Mutating a minibinder against an archaeal nascent polypeptide-associated complex protein

The target, from an unclassified Candidatus Bathyarchaeota organism: MPSGRDALRMMQKMGMDTKSLDDVHDVTIRTSDRKIIIEEPSVMSIAMQGQNMYQVTGGTIREETITSETKVTIPEEDVKMVAEQANVSMDEGKKALEGSGGDLAEAIVSLKKKV

The 65-residue starting binder: SLPVEPYPLTKIDFIAEIRDKKGVLVSIEVKDGKVRVNGKDYKLEPAYLLRIDGRPFLNIIVKNQ

Folding the sequences together gives this model.
């Protein structure tokens, strides 16, 4: 069965140069609708004549959704008011407002029902 | 048992950063089919993000001018 050592010998014969990047903390990819984070990956740079390839393997991957923000919909003051009135965290208040489409009264009522 | 979810990056705009404790080692910015690596212009070849056996595999290929 061919080993990684055999593949490296073939790449050297073809003039391919591989380098492992040390001490990589993370790799992030930001698109228009999401941010992808890969924590503690292995990263290799593979150089060929006229080309460079970055190969990222391993690590822990997670994604965050990027949403548009408007002051009319979810202002920080509204999140604070919901959290204080419903006696919940800011994060819980924000999620309730998102679920209610920005309606403060509906968000507060929904959170108080579980109490 | 192992989902493979290819996410082709070639047709979209994105910014990829490879970072260590001190900051950004490599910054790859792709916009409108043009790619810039650490401020130097290149041509983009295929870019993919896959999950193999639950592990990420990211491959970004750039071509010198």
């Amino acid at each position: 069965m061919p080993s990684g050592r055999d593949a490296l010998r073939m790449m050297q014969k073809m003039g391919m140069d591989t380098k492992s990047l040390d001490d990589v903390h993370d790799v992030t990819i930001r698109t228009s609708d999401r941010k992808i984070i890969i924590e503690e990956p292995s990263v290799m740079s593979i150089a060929m004549q006229g080309q460079n390839m970055y190969q990222v393997t391993g690590g822990t991957i997670r994604e965050e959704t990027i949403t548009s923000e408007t002051k009319v919909t979810i202002p920080e003051e509204d999140v604070k008011m919901v959290a204080e009135q419903a006696n919940v965290s800011m994060d819980e208040g924000k999620k309730a407002l998102e679920g209610s489409g920005g309606d403060l009264a509906e968000a507060i009522v929904s959170l108080k029902k579980k109490v | 048992s192992l989902p493979v979810e290819p996410y082709p990056l070639t047709k979209i705009d994105f910014i990829a950063e490879i970072r260590d404790k001190k900051g950004v080692l490599v910054s790859i910015e792709v916009k409108d089919g043009k790619v810039r690596v650490n401020g130097k212009d290149y041509k983009l070849e295929p870019a993919y993000l896959l999950r193999i056996d639950g592990r990420p595999f990211l491959n970004i290929i750039v071509k010198n001018q």

The site on this nascent polypeptide-associated complex protein is mostly beta strand. Binder strand 2 makes backbone hydrogen bonds along target His25 to Arg30, while strand 6 and the following loop run along target Gly50 to Gly58. Binder side chains meet a largely hydrophobic surface that includes target Val27, Ile29, Tyr54 and Val56.

All structures and outcomes here are computed predictions assessed at the interface, not measurements. Each variant is compared with the parent, the best design so far, and its mutations carry forward only if it becomes the new parent.

Glutamate 17 to aspartate, arginine 19 to methionine and asparagine 64 to lysine are together predicted to be harmless. Position 19 loses its salt bridge to target Asp26, while Asp17 gains one to target Arg30, which may compensate. All three positions keep their backbone hydrogen bonds.

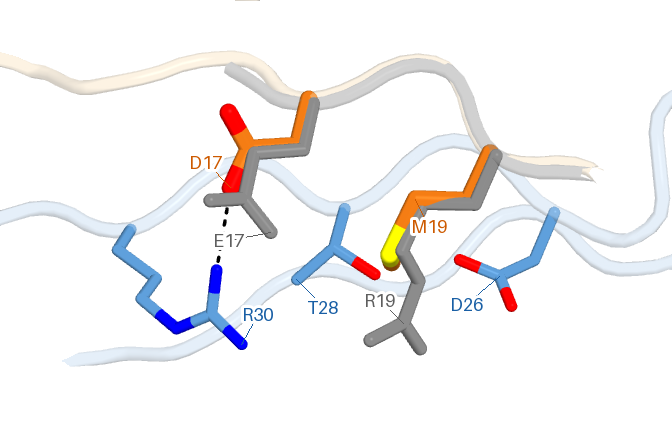
Arginine 19 to methionine and glutamate 17 to aspartate (old side chains gray, new orange), with target Asp26, Thr28 and Arg30 in blue. Each close-up shows one of several predicted models, with close polar atoms joined by dashes; only those that persist from model to model count as bonds in the text.

Arginine 19 to proline with leucine 49 to tyrosine gives a far poorer predicted binder, which the model cannot place reliably. Proline lacks an amide hydrogen and may disrupt pairing with target His25 and Asp26. Tyrosine could also crowd target Ile36 and Ile61, where the leucine fits.

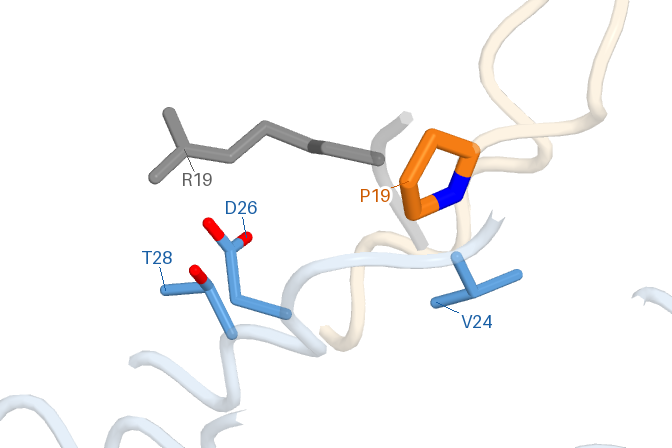
Arginine 19 to proline, beside target Val24, Asp26 and Thr28.

Isoleucine 15 to valine, alanine 16 to valine and serine 27 to lysine leave predicted binding about level. Val15 keeps the backbone bond to target Arg30, and position 27 stays off the interface. Val16 reaches target Ile29 as binder Phe14 loses it, apparently an even trade.

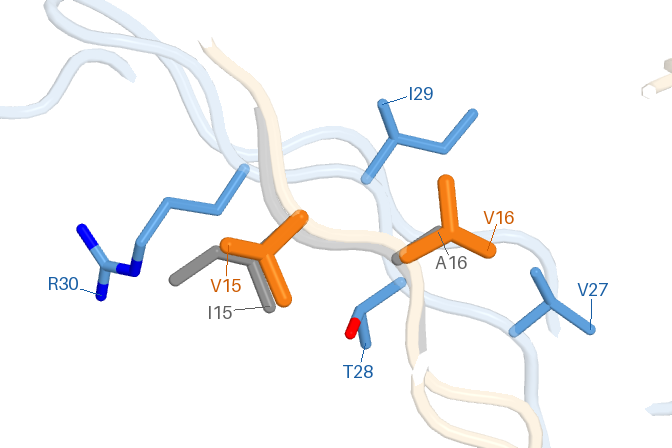
Isoleucine 15 and alanine 16 to valine, along target Val27 to Arg30.

With isoleucine 61 to methionine and lysine 63 to arginine, the design is more likely to bind, by the model, and becomes the parent. These strand 6 positions still rest on target Met53 and Gln51, respectively. The longer side chains may fit those partners better, but neither mutation can be credited alone.

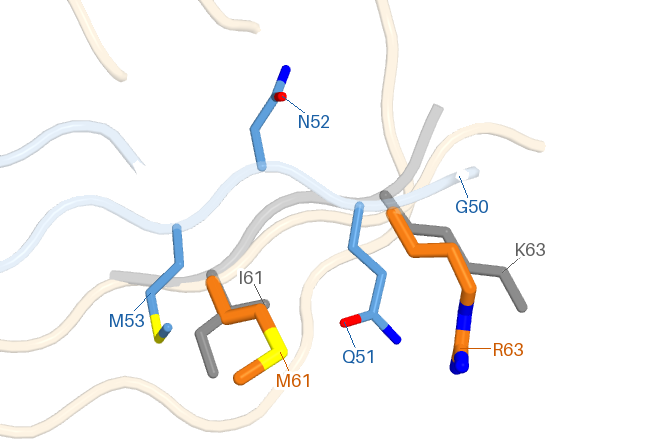
Isoleucine 61 to methionine and lysine 63 to arginine, along target Gly50 to Met53.

Alanine 16 to serine plus glutamate 17 to asparagine is computed to be neutral. Ser16 adds a hydrogen bond to the backbone of target Thr28, and Asn17 preserves the main-chain pairing there. The new bond may only repay the cost of removing water from the hydroxyl.

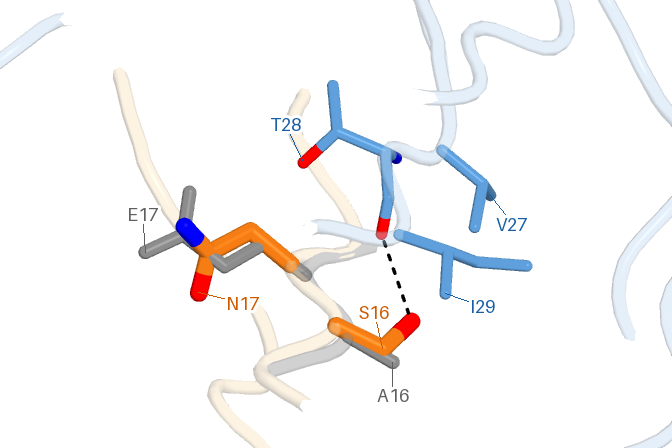
Alanine 16 to serine and glutamate 17 to asparagine, near target Val27, Thr28 and Ile29.

Changing leucine 25 to alanine and tyrosine 42 to asparagine is predicted to be harmless. Leu25 only grazes target Asp22 and Val24, and Tyr42 has no consistent partner in this parent. Contacts from binder Val37 to target Tyr54 and binder Arg51 to target Ile61 also lapse, at little apparent cost.

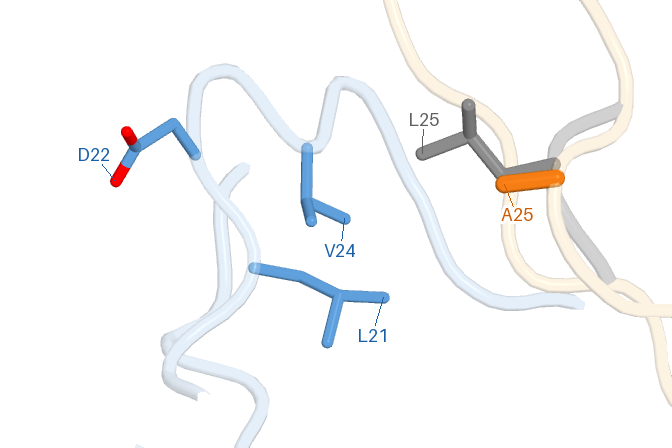
Leucine 25 to alanine, near target Leu21, Asp22 and Val24.

Glutamate 17 to leucine with isoleucine 60 to proline is computed to be unfavorable. Leu17 still pairs with target Thr28, but Pro60 loses the backbone bond to target Tyr54, making proline the likelier cause. The binder shifts, giving up packing on target Thr31 and Ile36 while its Tyr42 meets target Gln51 and Asn52.

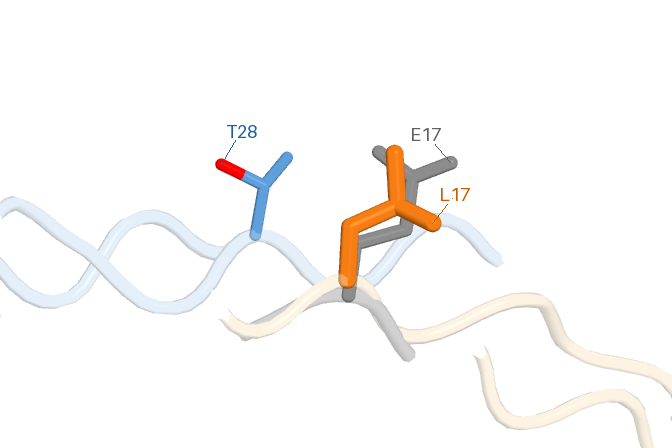
Glutamate 17 to leucine, opposite target Thr28.

Tyrosine 7 to methionine, isoleucine 15 to valine and proline 46 to arginine yield a better predicted binder, the new parent. Met7 lies against target Ile36, as Tyr7 does by this stage, Val15 still pairs with target Arg30, and position 46 has no regular partner. A more adaptable side chain at 7 or removing proline from strand 5 might help, but the contacts don't settle it.

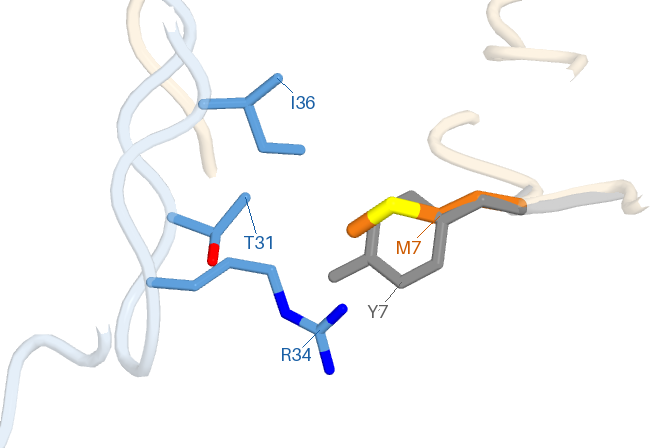
Tyrosine 7 to methionine, among target Thr31, Arg34 and Ile36.

Phenylalanine 14 to methionine with alanine 16 to aspartate is predicted to be very harmful, and no dependable complex emerges. The variant removes an aromatic ring from target Ile29 and puts a charge beside that same hydrophobic residue. Either could spoil the packing.

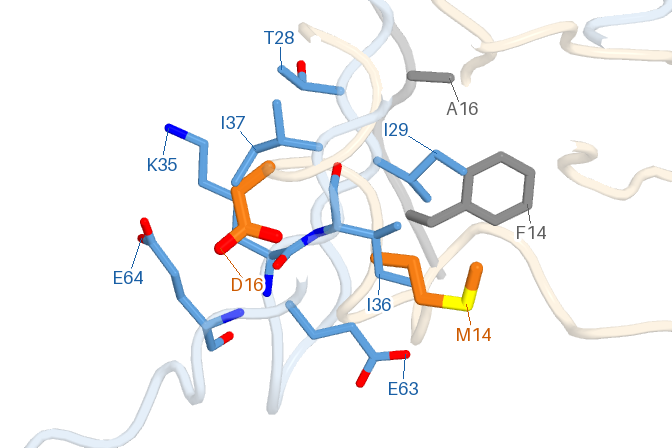
Phenylalanine 14 to methionine and alanine 16 to aspartate, overlaid on the parent's pose near target Thr28, Ile29 and Ile36.

Proline 3 to histidine and proline 6 to phenylalanine are together predicted to be helpful, and both carry forward. Neither position, in the opening loop and strand 1 respectively, holds a lasting target contact before or after, so the contacts don't explain the gain.

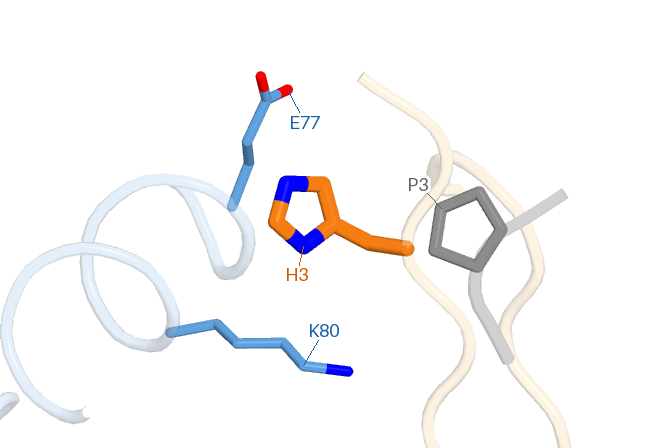
Proline 3 to histidine, with the earlier binder overlaid on the variant's pose, and target Glu77 and Lys80.

Aspartate 13 to glutamate, alanine 16 to isoleucine and valine 62 to alanine make the design less likely to bind, by the model. Position 13 remains peripheral, and Ala62 keeps its backbone bond to target Asn52 but loses the packing. Ile16 takes over target Ile29 from binder Phe14, while binder Ile18 and Arg19 stop packing against target Leu21 and Asp26. Too much bulk at 16 or too little at 62 could be responsible.

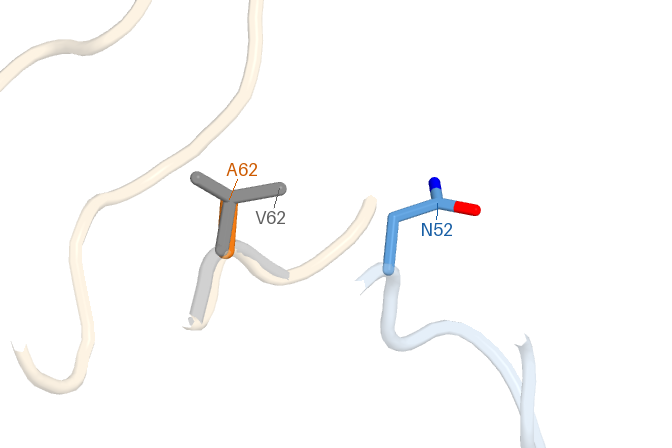
Valine 62 to alanine, opposite target Asn52.

Alanine 16 to valine with arginine 55 to valine makes little predicted difference. Val16 again replaces binder Phe14 on target Ile29, and Val55 merely brushes target Gly58. Binder Ile18 loses target Leu21 and binder Arg51 approaches the like-charged target Arg34, without a clear net penalty.

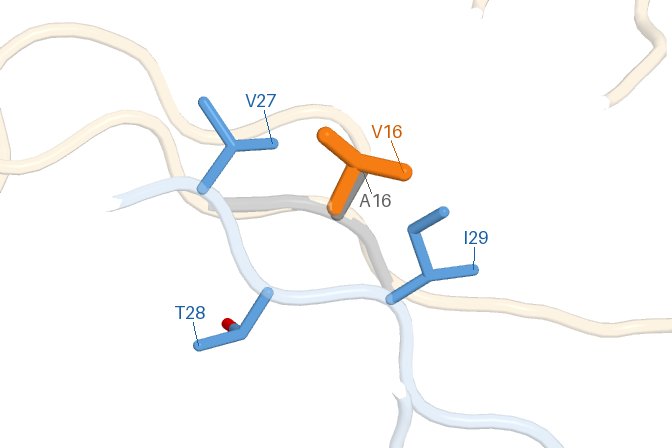
Alanine 16 to valine, beside target Val27, Thr28 and Ile29.

Valine 26 to proline, phenylalanine 57 to tryptophan and asparagine 64 to methionine are computed to be strongly unfavorable. Target Tyr54 loses binder positions 26 and 37, and target Val43 loses binder Ile18, suggesting that proline distorts strand 3 and its surroundings. However, Trp57 also gives up target Gln55, and Met64 its packing on target Gly50. New contacts with target Asp23 and Ile38 don't make up the difference.

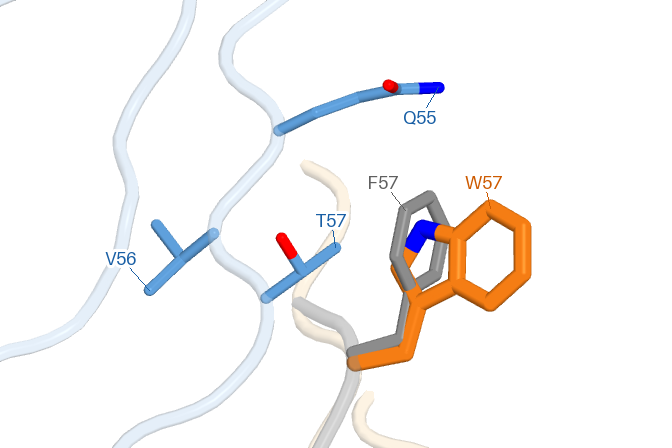
Phenylalanine 57 to tryptophan, beside target Gln55, Val56 and Thr57.

After valine 15 to glutamate and valine 62 to isoleucine, the design is about as likely to bind, by the model. Backbone bonds to target Arg30 and Asn52 persist, and Ile62 still leans on the latter, although binder Tyr42 loses the hydrogen bond it now makes there in the parent. Position 15 seems to work mainly through its backbone.

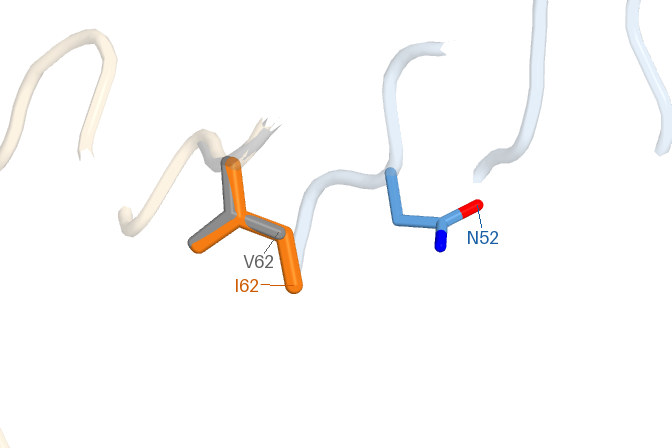
Valine 62 to isoleucine, opposite target Asn52.

Leucine 58 to phenylalanine with methionine 61 to histidine is computed to be neutral. Phe58 keeps the leucine's partners, target Ile29 and Val56. His61 retains target Met53 and adds packing and a hydrogen bond with target Gln51, so extra contacts need not improve a prediction.

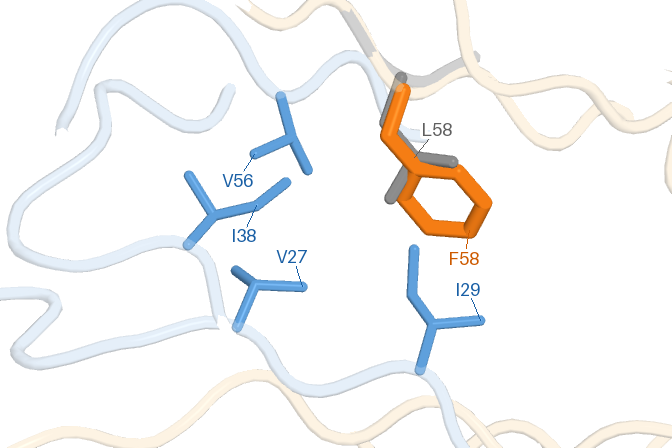
Leucine 58 to phenylalanine, among target Val27, Ile29, Ile38 and Val56.

Mutating phenylalanine 57 to leucine and valine 62 to leucine is predicted to be harmless. Leu62 holds target Asn52, and Leu57 keeps target Thr57 but releases target Gln55. Binder Asn59 then hydrogen bonds to that glutamine, perhaps offsetting contacts lost along target Gln51 to Met53.

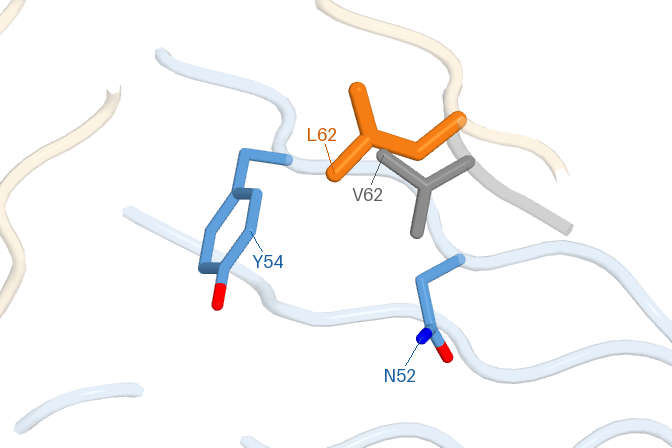
Valine 62 to leucine, near target Asn52 and Tyr54.

Histidine 3 to glutamate, isoleucine 18 to threonine and methionine 61 to isoleucine give a comparable predicted binder. Thr18 loses target Leu21 but keeps target Val24, Val27 and Val43, perhaps because it shares isoleucine's branched shape. Ile61 still meets target Met53, and position 3 remains without a partner.

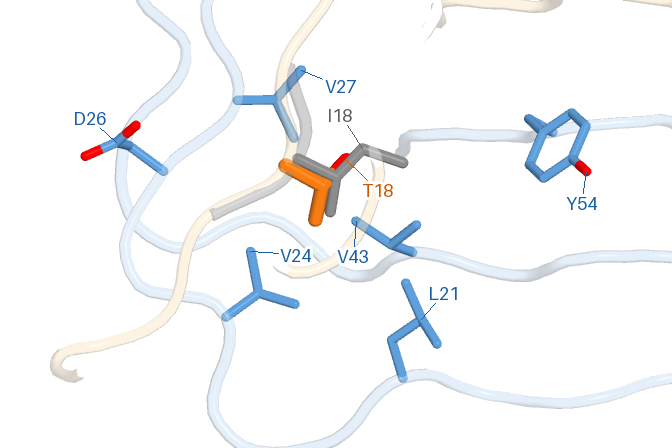
Isoleucine 18 to threonine, among target Leu21, Val24, Val27 and Val43.

Glutamate 5 to arginine, arginine 19 to aspartate and asparagine 59 to valine leave the design far less likely to bind, by the model, with no reliable placement. Asp19 would face target Asp26, plausibly turning a salt bridge into repulsion, which the tolerated methionine avoids. Position 59, on target Met53, and position 5, off the interface, may also contribute.

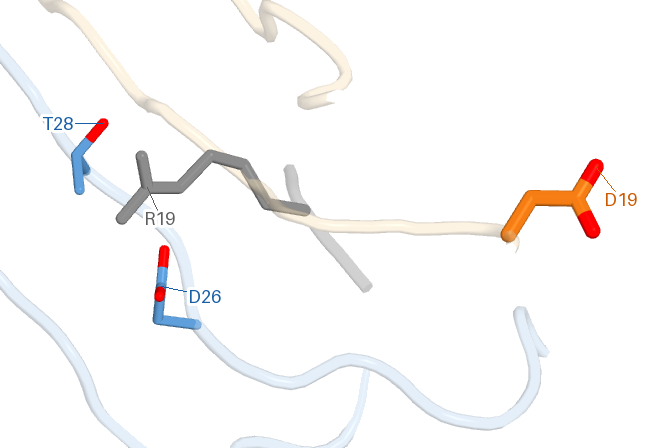
Arginine 19 to aspartate, overlaid on the parent's pose beside target Asp26 and Thr28.

The best design overall carries His3, Phe6, Met7, Val15, Arg46, Met61 and Arg63. It is a far better predicted binder than the start, with a confidently modelled interface.

Its sequence: SLHVEFMPLTKIDFVAEIRDKKGVLVSIEVKDGKVRVNGKDYKLERAYLLRIDGRPFLNIMVRNQ

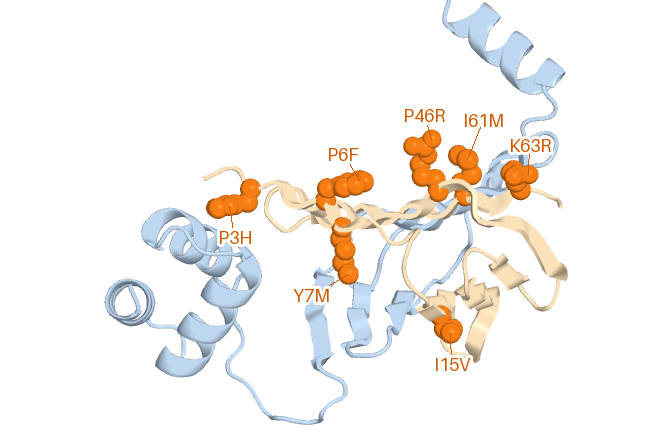
The whole final complex, target pale blue and binder pale orange, with side chains that differ from the start as orange spheres.

For this target, the predictions favor two intact strand pairings, through binder positions 15, 17 and 19 and positions 56, 58, 60 and 62. They also favor hydrophobic cover: binder Phe14 and Leu58 on target Ile29, Ile18 on target Val24, Val27 and Val43, Val26 on target Tyr54, and Met7 and Leu49 on target Ile36. Binder Met61 and Arg63, introduced together, suit target Met53 and Gln51.

Binder positions 15 and 17 accept varied side chains, 18 tolerates threonine, and 58 phenylalanine. Position 16 is safest as alanine, serine or valine, 62 as valine, isoleucine or leucine, and 19 as arginine or possibly methionine. Judging from combined mutations, the things to avoid are proline at binder positions 19, 26 or 60, a charge beside target Ile29, and an acidic side chain facing target Asp26.